Side-chain replacements in a minibinder against a putative bacterial acetyltransferase

The surface that the binder covered on its target, a putative bacterial acetyltransferase, consisted mainly of β-strands rich in glutamate, bordered by a helix and loops. The structures and binding effects described here all came from computation, and none was measured.

The target sequence was: MKIRPYRETDTEALALLFTRAVHGLAGRDYDERQLKAWAPQPPDLDFWGTRLTTVRTLVAEENSEPVGFISYEQNGHIDLLYASPQSARQGVASALYRETEALLLSSGIRELFTEASTVARPFFESRGFQVTEEQRVELHGITFRRFGMRKVIAGHGE

The 73-residue minibinder began as: MEITAEEALRQLRAAGVRNYPYIRRIVEEFKAGLRDPPRMIFLIRLRNGKRFRFRIERVDPGTSEVRVTFERL

Structure prediction before any mutation:
Amino acid sequence: MKIRPYRETDTEALALLFTRAVHGLAGRDYDERQLKAWAPQPPDLDFWGTRLTTVRTLVAEENSEPVGFISYEQNGHIDLLYASPQSARQGVASALYRETEALLLSSGIRELFTEASTVARPFFESRGFQVTEEQRVELHGITFRRFGMRKVIAGHGE
Amino acid sequence: MEITAEEALRQLRAAGVRNYPYIRRIVEEFKAGLRDPPRMIFLIRLRNGKRFRFRIERVDPGTSEVRVTFERL
């Protein structure tokens, strides 16, 4: 597995990866209207191109195929973290997160933060994030539960 | 009540909302026309039980104008 910066030629592959990952949650914690609002089909590639280039994005590859990505900001914000459903439990997300944490720490960031879905919350808790606020976000007339979470990373361990 | 986006962000920070920089980015994206939804509403609950509603709406894409409301619940 190789982790590299996003390239504009990745846009469609990552949009599809995101869309498949979200719609793979059908019949679990989300109904069809929530899934369509979260990941419209087909994905809007102009939207995705803008979103992936206005922040920092790393891509994980296996056999020259994208299998996950993470987007983040230099202020310590983790924006998106998605892995192929086939790889979701095999350390792709962990590797992307570790690389991002290391990059941000080396640049002087002392605290990371994110807005995790209910499904993503356990991943971030296992990395030492704690919930600081709960959110309900309405968009497209559909409501989503999210958790504002934060982690101190400044070498102190706390 | 309608207030400026800057005042709403200031009130979120003063109230103890830790992830307010994410909401600041959302505000800037609305002003720049980079968000497709015409409106987002955030209901925020702090660990101490305090609750807030933050709403942002795009009024006119051509003018970068947004309407913001902030309310303690």

Binder residues I41, L43 and R45, in the first strand, formed backbone hydrogen bonds with target residues E138, R136 and E134, respectively. The binder's second helix and several loops supplied further contacts. Each design was compared with the parent sequence, meaning the best sequence obtained up to that point.

The first design combined Y22→E and I44→T, which, according to the structural model, greatly decreased binding. Y22, in the second helix, had rested against target H77 and E115 and hydrogen-bonded to R146, while I44, in the first strand, had touched target E133. The variant could not be placed reliably. A glutamate beside E115 may have been repelled, but neither replacement was tested alone.

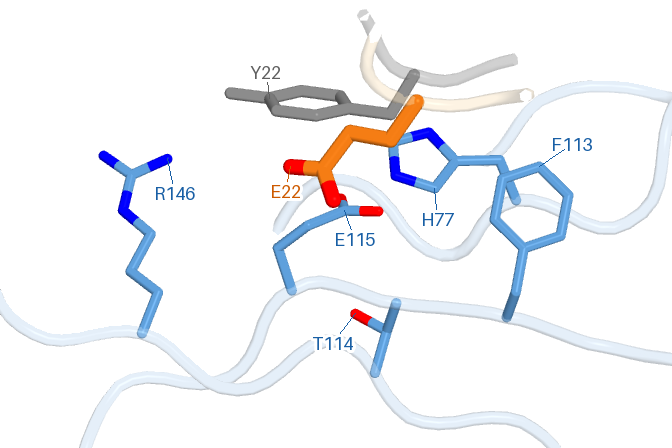
Y22→E overlaid on the parent pose near target H77, E115 and R146, with the old side chain in gray, the new one in orange and target residues in blue. These views use one predicted model apiece and draw its polar contacts as dashes; the discussion ignores those that don't recur across predictions.

Introduced into the binder, M40→F gave a predicted affinity that was severely compromised. M40, in the first strand, had lain against target L139, and no dependable pose emerged with phenylalanine. Both side chains are hydrophobic, so the rigid ring may have fitted poorly where a flexible chain could adapt.

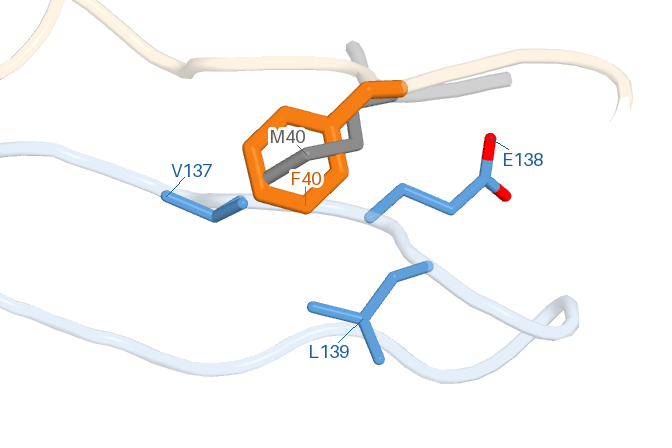
M40→F overlaid on the parent pose, with target V137, E138 and L139.

For modelled binding, M40→N was very harmful, and the binder's placement was again uncertain. Asparagine is shorter than methionine and polar, which presumably made it a poor partner for target L139.

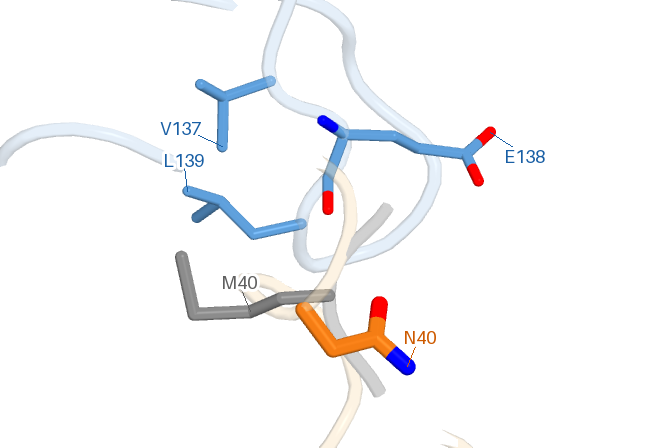
M40→N superimposed on the parent pose beside target V137, E138 and L139.

Engineered into the parent sequence, R18→S loosened predicted binding considerably. This loop arginine had formed a salt bridge with target E111 and lain against T132 and R150. Serine kept the backbone hydrogen bonds to target E133 and R150 and added hydrogen bonds to T132 and E133, but the salt bridge disappeared. Binder N19 also lost contacts with target F113, E133 and R150. New packing by binder N19 on target E115, and by binder L46 on target E133, evidently did not compensate.

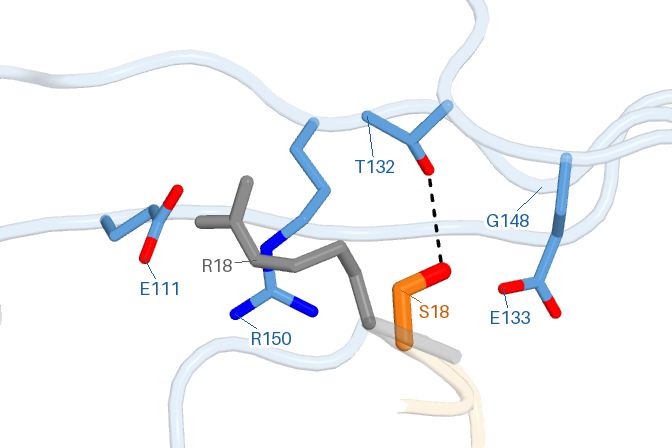
R18→S among target E111, T132, E133 and R150.

The pairing of P37→I with F42→V greatly weakened computed affinity. P37, in a loop, had contacted target L139 and H140, and F42, in the first strand, had covered target V137. Valine may have been too small to maintain that cover, although no trustworthy complex was obtained and the two effects could not be separated.

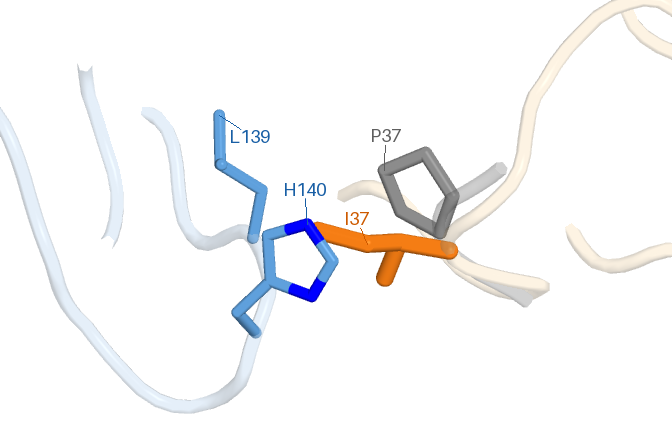
P37→I overlaid on the parent pose next to target L139 and H140.

According to the structural model, I41→V sharply decreased binding. I41 had both paired with the backbone of target E138 and packed against that residue. Valine is only a methylene group smaller and offers the same backbone, so the contacts did not explain so large an effect, and the variant's pose was unresolved.

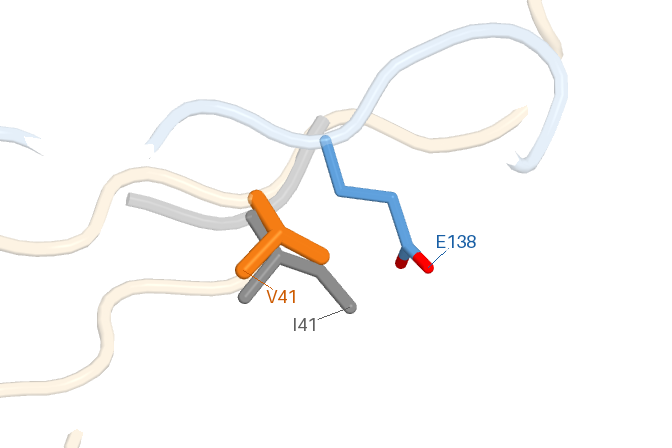
I41→V superimposed on the parent pose beside target E138.

Introduced together, P37→V and R45→V gave a much lower predicted affinity and no reliable pose. P37 had adjoined target L139 and H140, while R45 had bonded to target E134 through its backbone, as valine could in principle do. Either the loss of proline's rigidity or the loss of a positive charge near an acidic strand might have been responsible.

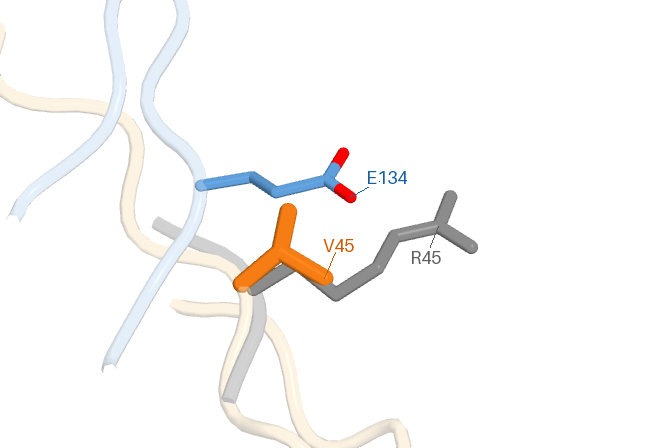
R45→V overlaid on the parent pose opposite target E134.

For computed binding, F42→D was highly detrimental, leaving no credible arrangement of the complex. The aromatic ring that had covered target V137 gave way to a small carboxylate, probably ill suited both to valine and to the glutamates along that strand.

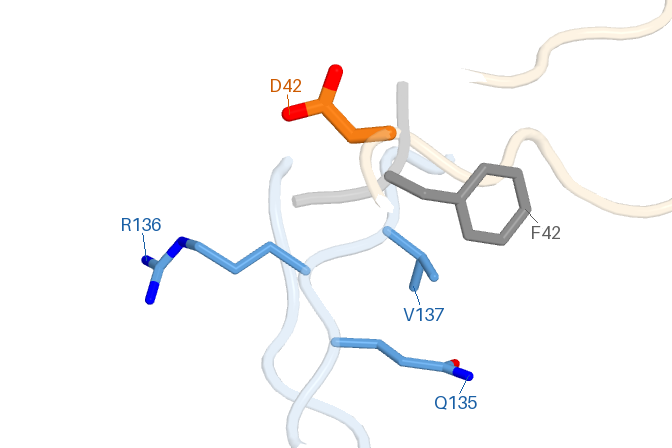
F42→D with target Q135, R136 and V137.

Engineered into the parent sequence, R18→H and N19→Y markedly loosened modelled binding. Next to the salt bridge made by R18, loop residue N19 had touched target F113 and hydrogen-bonded to E115, R150 and the backbone of T114. A bulky tyrosine might have disrupted this polar network, but the new pose was doubtful and histidine could have accounted for the loss.

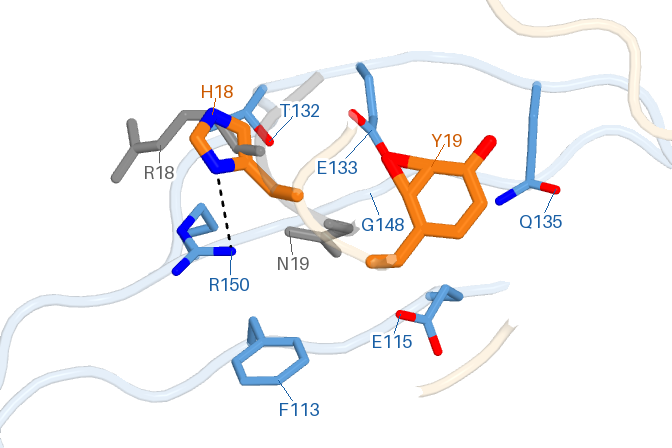
N19→Y and R18→H amid target F113, E115, E133 and R150.

The replacement V17→N strongly weakened predicted affinity. This loop valine had only grazed target E133, and the variant had no well-defined pose, so the contacts offered no explanation. An effect on the shape of the loop carrying R18 and N19 was possible.

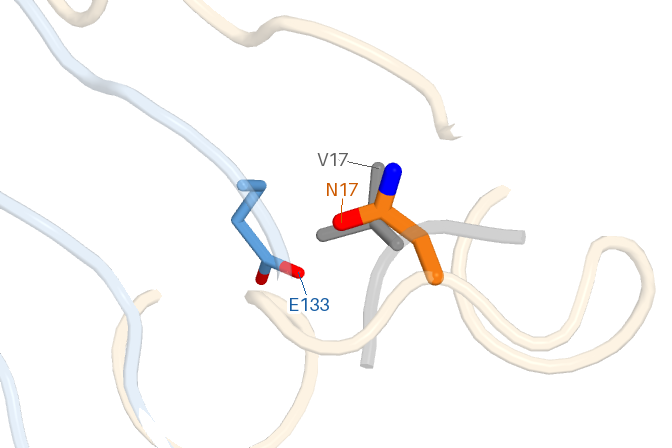
V17→N overlaid on the parent pose near target E133.

According to the structural model, R45→F substantially decreased binding, and the binder could not be positioned with confidence. The backbone bond from R45 to target E134 did not itself require arginine. As with the valine tried there, removing a positive charge beside acidic target residues may have been costly.

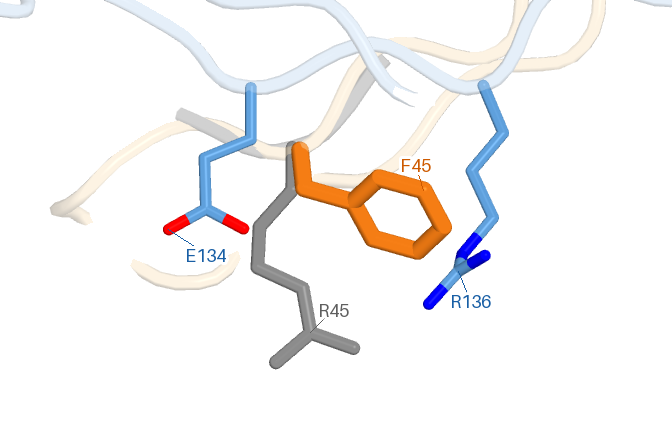
R45→F superimposed on the parent pose, with target E134 and R136.

Introduced into the binder, V17→N with L34→Y gave an expected affinity that was badly compromised. Loop residue L34 had leaned on T50 in a target helix, and V17 had brushed target E133; the new contacts were indeterminate. Because V17→N alone had been very damaging, little could be inferred about tyrosine.

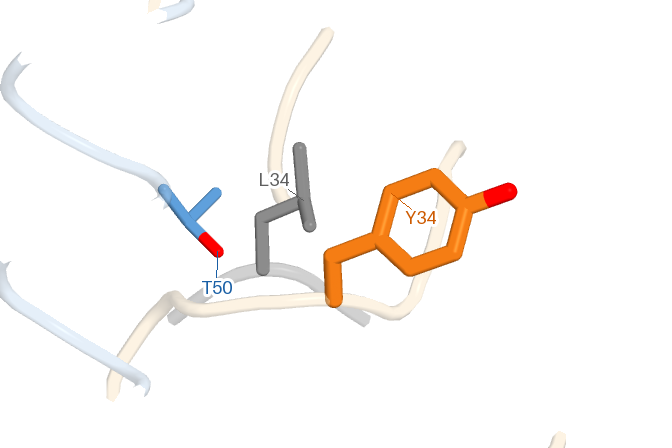
L34→Y overlaid on the parent pose beside target T50.

For predicted binding, R47→L was beneficial. R47, in the loop after the first strand, had hydrogen-bonded to the backbone of target V131 and rested against T132. Leucine kept only the T132 contact, and binder L43 ceased to pack against target R136. The contacts alone therefore did not explain the gain, though a nonpolar side chain may have been less costly to bury against threonine. This design became the parent sequence.

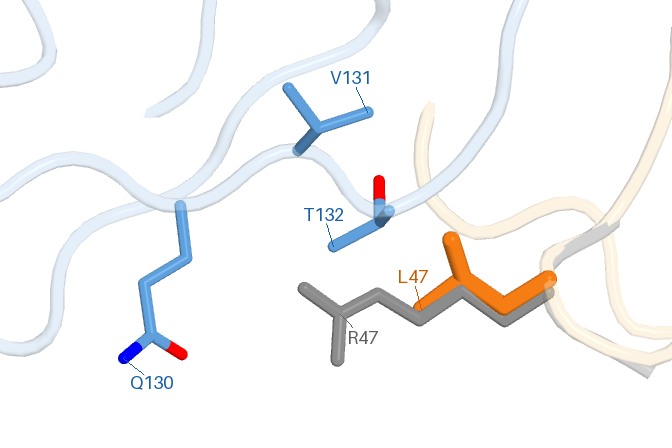
R47→L alongside target Q130, V131 and T132.

Engineered into this new parent sequence, R18→H greatly loosened computed binding. Histidine retained the packing against target T132 and R150 and the backbone hydrogen bonds, and it exchanged a close approach of like charges for a hydrogen bond to R150. However, it lost the salt bridge to target E111, and binder R25 no longer packed against target E73. Serine had forfeited the same bridge, suggesting that reaching E111 mattered more than avoiding R150.

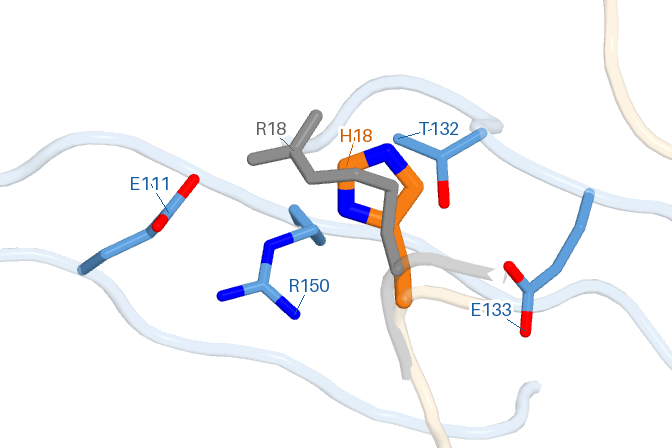
R18→H among target E111, T132, E133 and R150.

The combination of N19→Q and P37→E improved predicted affinity. Like asparagine in the parent, glutamine contacted target F113 and G148 and hydrogen-bonded to T114, E115 and R150, but it packed against E133 in place of a backbone hydrogen bond. E37 lay against target H140, as proline had. Elsewhere, binder R18 lost its contact with target T132, and binder R35 was no longer close to the like-charged target R51. The longer amide or the reduced repulsion may have helped, but neither replacement could be credited alone. Both were carried forward.

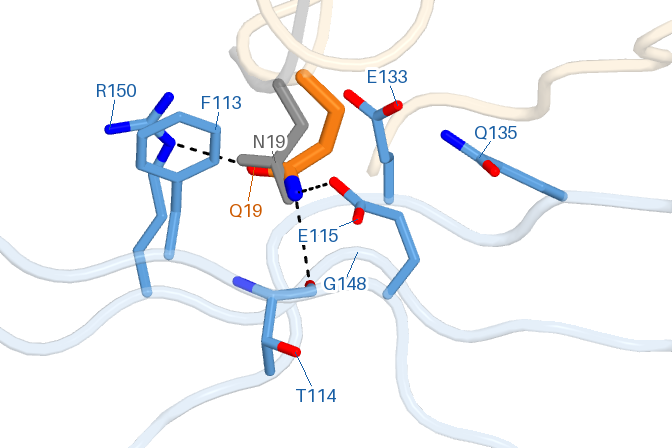
N19→Q surrounded by target F113, T114, E115, E133 and R150.

According to the structural model, M40→R drastically decreased binding and left the pose uncertain. Arginine is flexible, like methionine, but would have brought a charge to the contact with target L139. Taken with phenylalanine and asparagine, this suggested a need for a side chain that was both nonpolar and adaptable.

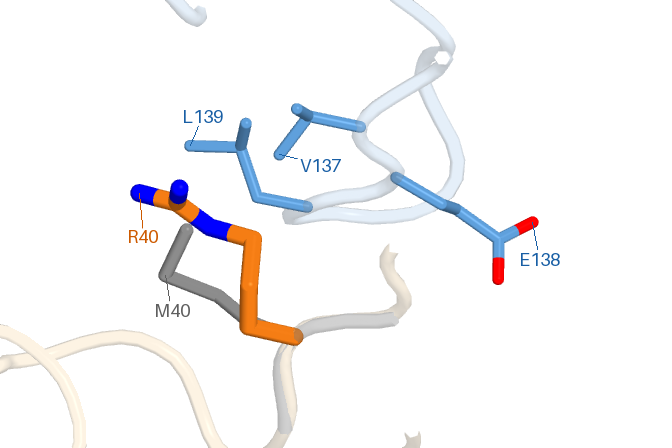
M40→R overlaid on the parent pose near target V137, E138 and L139.

The best design overall carried N19→Q, P37→E and R47→L. It had a confidently modelled interface and was predicted to bind better than the starting design.

Its sequence was: MEITAEEALRQLRAAGVRQYPYIRRIVEEFKAGLRDEPRMIFLIRLLNGKRFRFRIERVDPGTSEVRVTFERL

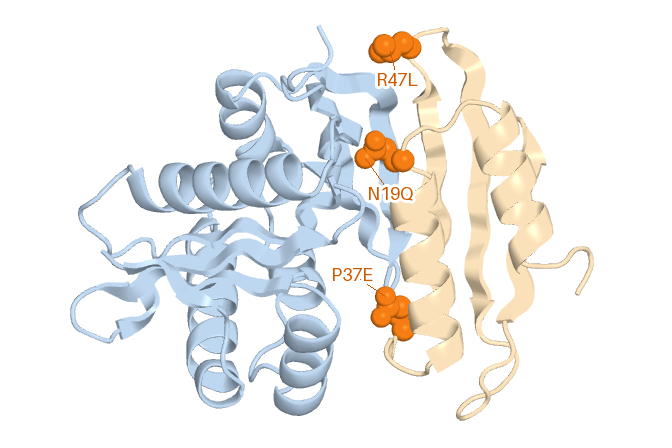
The final complex, with the target in pale blue, the binder in pale orange and the side chains changed by N19→Q, P37→E and R47→L as orange spheres.

Taken together, the predictions favored a binder that paired its backbone with the target strand from E134 to E138 and retained flexible, nonpolar M40 against target L139, isoleucine at 41, aromatic F42 over target V137 and arginine at 45. In the loops, they favored valine at 17, a long cationic side chain at 18 to reach target E111, an amide at 19 to bond with target T114, E115 and R150, and leucine over arginine at 47. Glutamate was accommodated at 37, at least alongside Q19. In the second helix, the best design kept Y22 against target H77 and E115, as well as the salt bridges from R25 to target E73 and D79, although R25 was never varied. The predictions argued against shortening the side chain at 18 or 41, placing an aromatic, polar or charged residue at 40, or introducing an acid at 42 or a phenylalanine at 45.